Tuning a helical minibinder against a tetratricopeptide repeat protein

The starting design was a 66-residue minibinder that lay with its third and fourth helices against a mostly helical patch of its target, a tetratricopeptide repeat protein from an unclassified Limnospira. All structures and binding changes here were computed rather than measured, and reflect how a predictive model rated each variant's interface.

The target sequence, possibly one domain of the protein: DIQRNRGNWEEAERLYQQCLAIETELGDRAGMATSWGVLGDIQRNRGNWEEAERLYQQSLALRTELGDRSGMATSWGQLGDIQRNRGNWDEAERLYQQCLAIETELGDRSGMATSWGVLGDIQRNRGNWEEAERLYQQCLAIETELGDRS

The starting binder: SKEEMEKVFESLPEDAKKKVSEVGLDFDEDGLRKVQRLIKDVSDPELKEALESFKPSLIEYIVENQ

Predicted starting complex, target first:
């Protein structure tokens, strides 16, 4: 499964690199930011954390120039994921709290649920079981709400 | 699967479905390039967002069928 998934990541990478090339040709800066973010996700899954971080930072920089608050929150969460993979729990928490703050400002309930779940995971890995439980309950409450609206 | 991809296409707003149909409905790399050009050319933000949401589904399909 892992070897088959690696083959799928290489093909996905090729297709998103193609997307990025076309977006650059067309001047589609919003698309470029998205493509860099997804390419970062692919590198993270392949274990190339330094390259993933570089790609996420490129995406964040462009989203910042565009004033794309929602995209900036996504990029901060992606950078937080890199810190989680490195075991840098304090930095990961800081990044996801920034992500959550923007998601709250924008009313992005789906994003808030994800951020709370990740913050719960961070607290669990730190041994803060009661805080992790509270964060997971926040995540579950929103996921239940979204399921009812679907 | 192709059925899932067709469901994604059919869930698009009618004007998005019309735009995609006008340039060709191929679930392959050529179709992906056409969708990207559509995204750039379209000015309606809701239509642009709908087409952006279609793109990852199309890529997933291509990967699974390559």
């Amino acid at each position: 499964d892992i070897q088959r998934n690696r083959g799928n990541w290489e093909e996905a990478e090729r297709l998103y690199q193609q997307c990025l090339a076309i977006e650059t040709e067309l001047g589609d800066r919003a698309g470029m930011a998205t493509s860099w973010g997804v390419l970062g996700d692919i590198q993270r899954n392949r274990g190339n954390w330094e390259e993933a971080e570089r790609l996420y930072q490129q995406s964040l920089a462009l989203r910042t120039e565009l004033g794309d608050r929602s995209g900036m929150a996504t990029s901060w969460g992606q950078l937080g994921d890199i810190q989680r993979n490195r075991g840098n729990w304090d930095e990961a928490e800081r990044l996801y709290q920034q992500c959550l703050a923007i998601e709250t400002e924008l009313g992005d309930r789906s994003g808030m649920a994800t951020s709370w779940g990740v913050l719960g995971d961070i607290q669990r890995n730190r041994g803060n079981w009661e805080e992790a439980e509270r964060l997971y309950q926040q995540c579950l409450a929103i996921e239940t709400e979204l399921g009812d609206r679907s | 699967s192709k059925e899932e991809m067709e469901k994604v296409f059919e869930s698009l707003p009618e004007d998005a479905k019309k735009k995609v149909s006008e340039v060709g409905l191929d679930f392959d790399e050529d179709g992906l390039r056409k969708v990207q050009r559509l995204i750039k050319d379209v000015s309606d933000p809701e239509l642009k967002e709908a087409l952006e949401s279609f793109k990852p589904s199309l890529i997933e399909y291509i990967v699974e069928n390559q």

The middle of the interface was largely nonpolar. Binder Ile59 and Ile62 rested on target Leu15, binder Leu32 and Gln36 covered target Cys19, and binder Val63 sat against target Asn8, Glu11 and Ala12. Salt bridges joined binder Glu29 to target Arg14 and binder Lys55 to target Glu23. Each step below was made on the working design, meaning the best one found up to that point.

The first step paired L25S with P56F, and predicted binding stayed about the same. Binder position 25, in a loop, made no lasting contact with the target as either leucine or serine. In helix 4, Phe56 lay against target Tyr16, which the proline had only grazed, and binder Arg37 gained a salt bridge to target Glu25. The added contacts brought no net benefit, and neither mutation was kept.

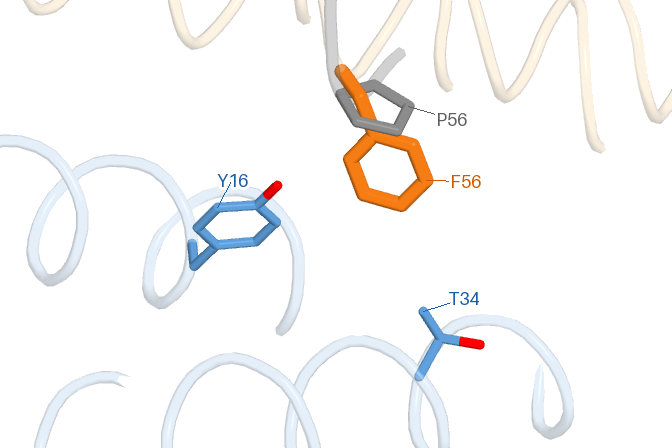
P56F near target Tyr16 and Thr34, with the old side chain in gray, the new one in orange and target residues in blue. Dashes in these pictures mark polar contacts in a single prediction; the text goes by what most predictions agree on, which may be fewer bonds.

Q66S, at the binder's C-terminus, was computed to be neutral. Serine leaned on target Glu11 as glutamine had, suggesting that this contact did not need a long side chain. Gln66 stayed.

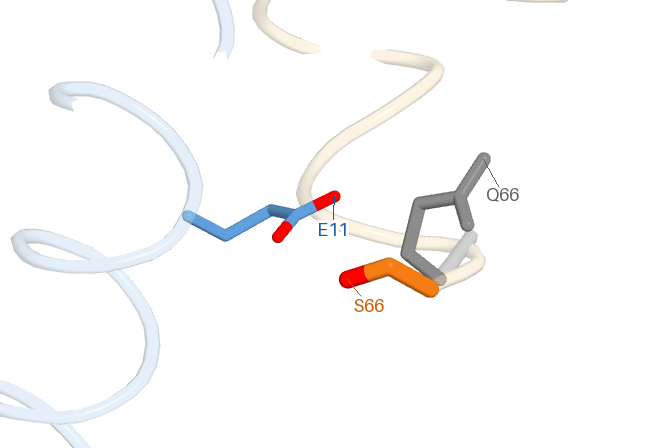
Q66S beside target Glu11.

I62L, in helix 4, was predicted to stabilize the complex. Both side chains rested on target Leu15, and elsewhere binder Arg37 picked up a contact with target Leu26. Leucine is the same size as isoleucine but branches farther from the backbone and generally suits a helix better, so it may have fitted against Leu15 more comfortably. Leu62 entered the working design.

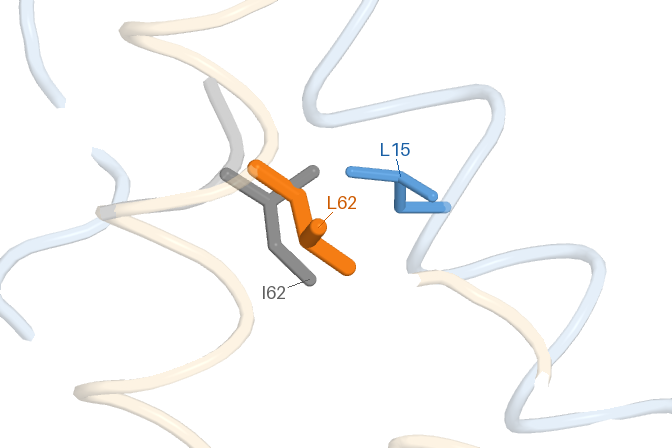
I62L beside target Leu15.

Next came L62F with Q66H, a pair computed to be strongly unfavorable. Binder Leu62 had touched target Leu15 and binder Gln66 had touched target Glu11, but the variant could not be placed reliably on the target. An aromatic ring may have been too bulky at position 62, although the histidine could also have contributed. Both were discarded.

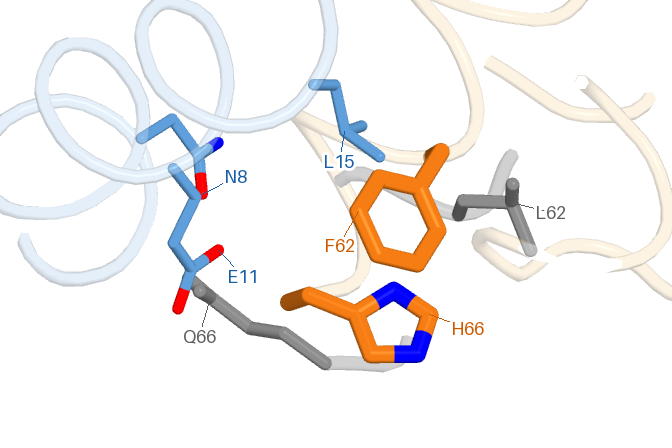
Q66H and L62F with target Asn8, Glu11 and Leu15.

With E29Q, in helix 3, the design was expected to be a much weaker binder. Binder Glu29 had lain against target Leu15 and paired with target Arg14, while sitting close to the like charge of target Glu11. The glutamine variant had no dependable binding orientation. Since glutamine keeps roughly the shape and removes the charge, the attraction to Arg14 probably mattered more than any repulsion from Glu11. Glu29 was retained.

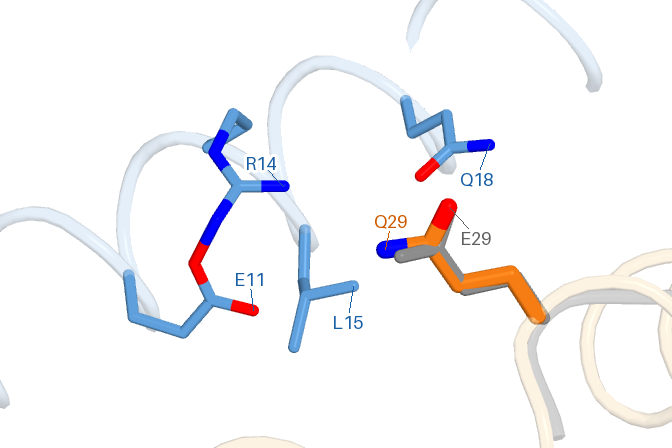
E29Q among target Glu11, Arg14, Leu15 and Gln18.

E60G, in helix 4, made little difference to predicted binding. The glutamate had only brushed target Ile2, and glycine made no consistent contact, so there seems to have been little to lose. The mutation was not carried forward.

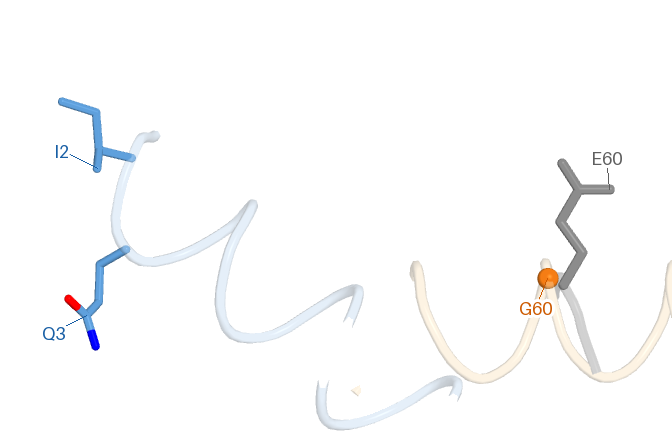
E60G near target Ile2 and Gln3.

Combining E60F with V63E was predicted to destabilize the complex severely, and the pair was dropped. No trustworthy arrangement of the two chains emerged. Binder Glu60 had been marginal to the interface, whereas Val63 had nestled against target Asn8, Glu11 and Ala12. A new negative charge beside target Glu11 is a plausible cause, but this step did not separate it from the phenylalanine.

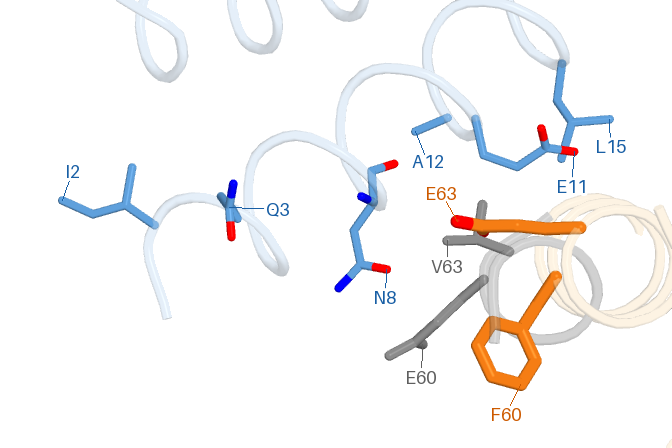
V63E and E60F with target Ile2, Gln3, Asn8, Glu11, Ala12 and Leu15.

V63T was then tried alone and was computed to be highly unfavorable. Threonine still met target Glu11 and Ala12 but no longer Asn8, and binder Arg37 lost its contact with target Leu26. Threonine has nearly the shape of valine, with a hydroxyl in place of a methyl group, so the likely cost was putting a polar group where a nonpolar one had been tucked away. Val63 remained.

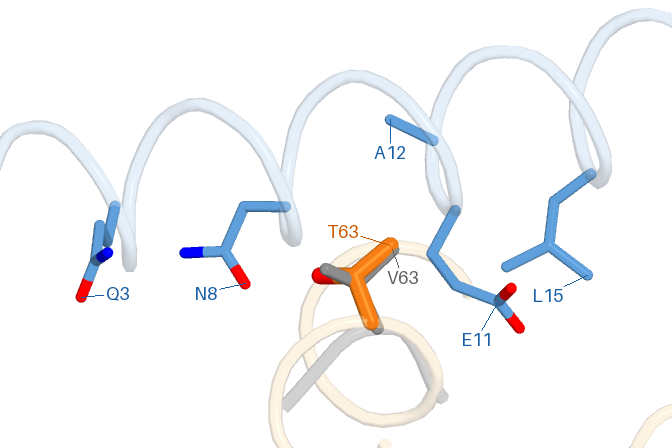
V63T with target Gln3, Asn8, Glu11, Ala12 and Leu15.

R33K in helix 3, together with P56F in helix 4, gave what was expected to be a stronger binder. Lys33 lay on target Ile22 as the arginine had. Phe56 settled against target Tyr16, where proline had only skimmed that residue and target Ile2. Contact between aromatic rings, or removing a proline from a helix, could have helped. However, P56F had brought no predicted gain alongside L25S, and neither of the present mutations was tested alone, so the credit cannot be assigned. Both joined Leu62 in the working design.

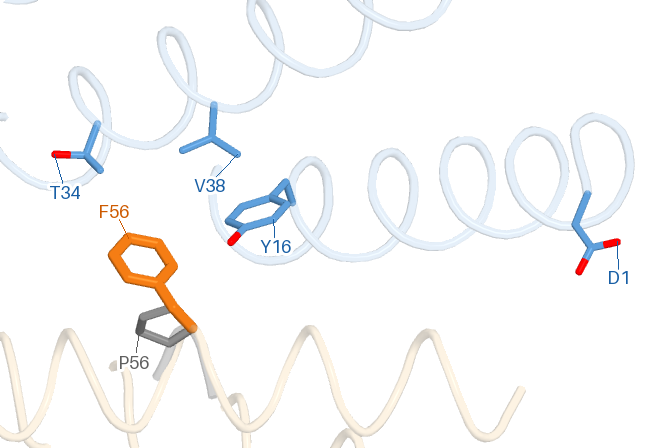
P56F with target Asp1, Tyr16, Thr34 and Val38.

The following step made E29V and Q36E, both in helix 3, and was predicted to be strongly destabilizing. The binder's position on the target became uncertain. Valine could not reproduce the salt bridge from Glu29 to target Arg14. Binder Gln36 had touched target Cys19 and Ile22 and hydrogen-bonded to the Cys19 backbone, and glutamate would bring a charge to that largely nonpolar spot, near target Glu23. Either change could have hurt, and neither was kept.

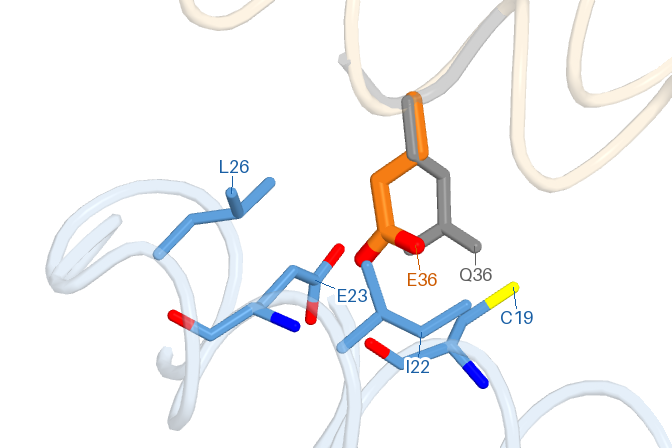
Q36E, overlaid on the earlier design's pose, with target Cys19, Ile22, Glu23 and Leu26.

For E29L on its own, the computed effect was very unfavorable, and no well-defined complex was found. Leucine might in principle have covered target Leu15 as the glutamate did, but it had no charge to offer target Arg14. As with glutamine, that loss is the likeliest explanation, and Glu29 stayed in place.

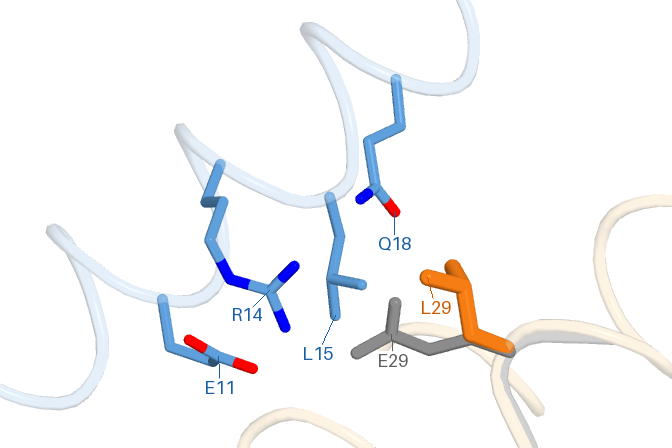
E29L, overlaid on the earlier design's pose, with target Glu11, Arg14, Leu15 and Gln18.

R37Y, in helix 3, left the predicted stability of the complex essentially unchanged. Arginine had formed a salt bridge with target Glu25, while tyrosine rested on target Leu26 instead. One modest interaction appears to have replaced another, and the working design kept Arg37.

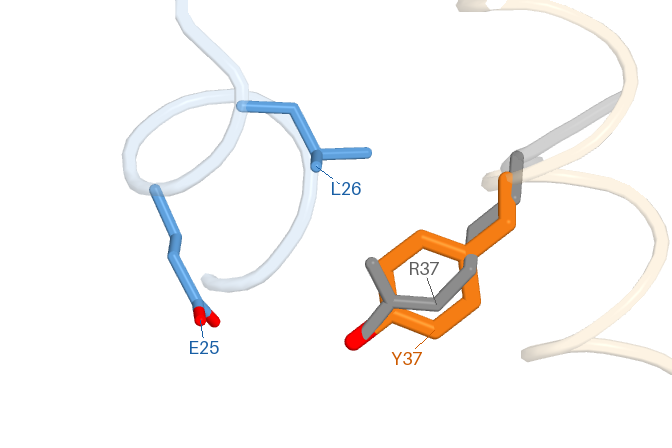
R37Y beside target Glu25 and Leu26.

Q36V was computed to be favorable. Valine gave up the glutamine's hydrogen bond to the backbone of target Cys19, but it stayed against target Cys19 and Ile22 and also touched Glu23. Nearby, binder Leu32 now reached target Leu15, and binder Arg37 reached target Ile22. A compact nonpolar side chain may have let helix 3 seat more closely, outweighing the lost bond. Val36 was added to the working design.

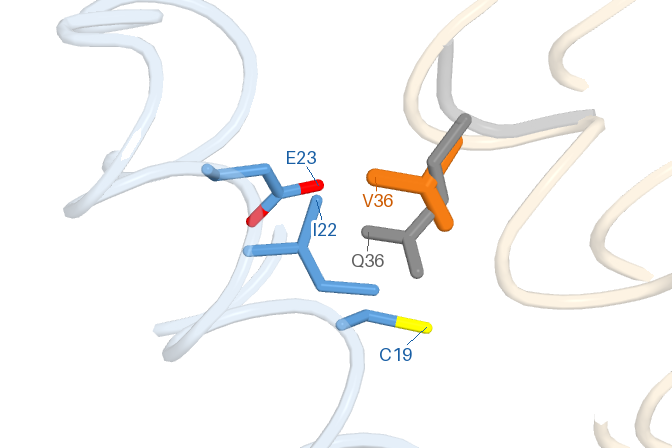
Q36V with target Cys19, Ile22 and Glu23.

The R37K variant was expected to bind about as well as the working design and was not adopted. Lysine preserved the arginine's contacts with target Ile22 and Leu26 but not its salt bridge to target Glu25. Taken with the tyrosine result, this suggests that the bridge was dispensable.

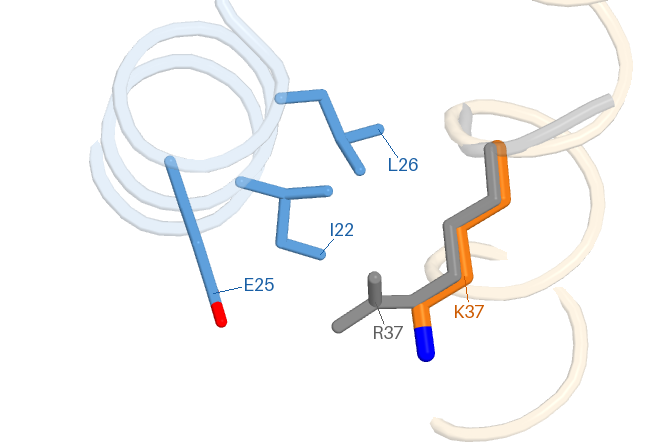
R37K with target Ile22, Glu25 and Leu26.

Back in helix 4, V63F was predicted to destabilize the complex greatly. Phenylalanine touched target Asn8, Glu11 and Ala12, just as valine had. Binder Arg37 lost its bridge to target Glu25, but that loss had been tolerated before, so the contacts do not account for the result. The ring may simply have been too large for the space, and valine was kept.

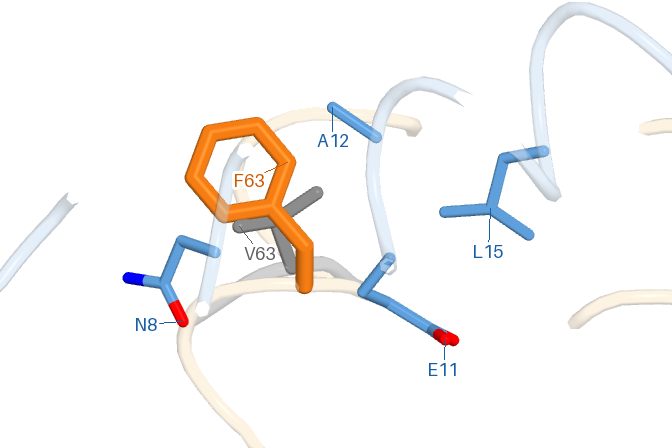
V63F with target Asn8, Glu11, Ala12 and Leu15.

Pairing E29L with V63I produced a design expected to be a weaker binder. Leu29 only grazed target Leu15 and Gln18, where glutamate had rested on Leu15, hydrogen-bonded to Gln18 and paired with Arg14. Ile63 kept the valine's neighbors. Binder Phe56 made firmer contact with target Tyr16 and Val38, while binder Gln66 lost a hydrogen bond to target Asn8. The decline fits the earlier losses of Glu29. It was milder than for E29L alone, but the working design had since gained Val36, so the role of Ile63 is unclear. Neither mutation was kept.

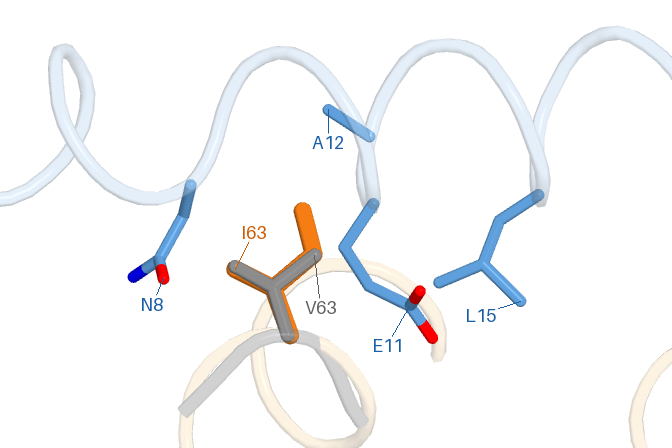
V63I with target Asn8, Glu11, Ala12 and Leu15.

The best design overall carried R33K, Q36V, P56F and I62L. It was expected to be a much stronger binder than the starting design, and its interface was modelled with confidence.

Its sequence: SKEEMEKVFESLPEDAKKKVSEVGLDFDEDGLKKVVRLIKDVSDPELKEALESFKFSLIEYLVENQ

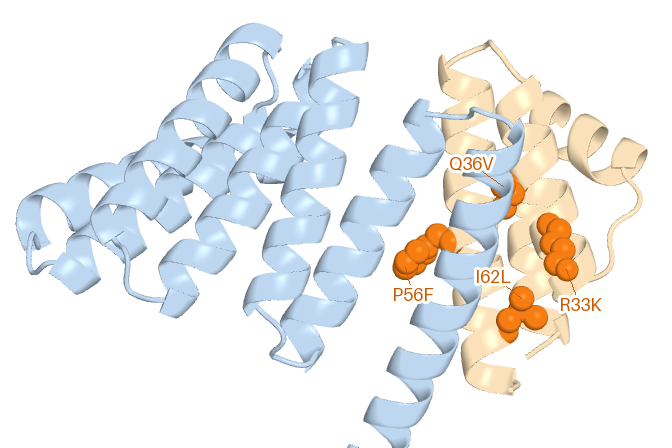
The whole final complex, with the target in pale blue, the binder in pale orange and the side chains that differ from the start as orange spheres.

Against this target, the predictions favor a binder that covers target Leu15, Tyr16, Cys19 and Ile22 with modestly sized nonpolar side chains, here Leu32, Val36, Ile59 and Leu62. Valine was preferred to glutamine at binder position 36, and leucine to isoleucine at 62. Binder position 63, against target Asn8, Glu11 and Ala12, did best with valine, and both polar threonine and bulky phenylalanine carried large predicted costs. Lys33 and Phe56 are supported only as a pair, and Phe56 was not among the steady contacts of the final interface.

Around that core, the predictions favor glutamate at binder position 29 to meet target Arg14, since every variant without it fared worse. Binder Lys55 kept its bridge to target Glu23 but was never varied, while positions 37, 60 and 66 each tolerated some change. The changes to avoid are removing the negative charge at 29 and adding polarity or much bulk at 63. An acid at 36 and an aromatic ring at 62 are also suspect, though each was seen only alongside another mutation.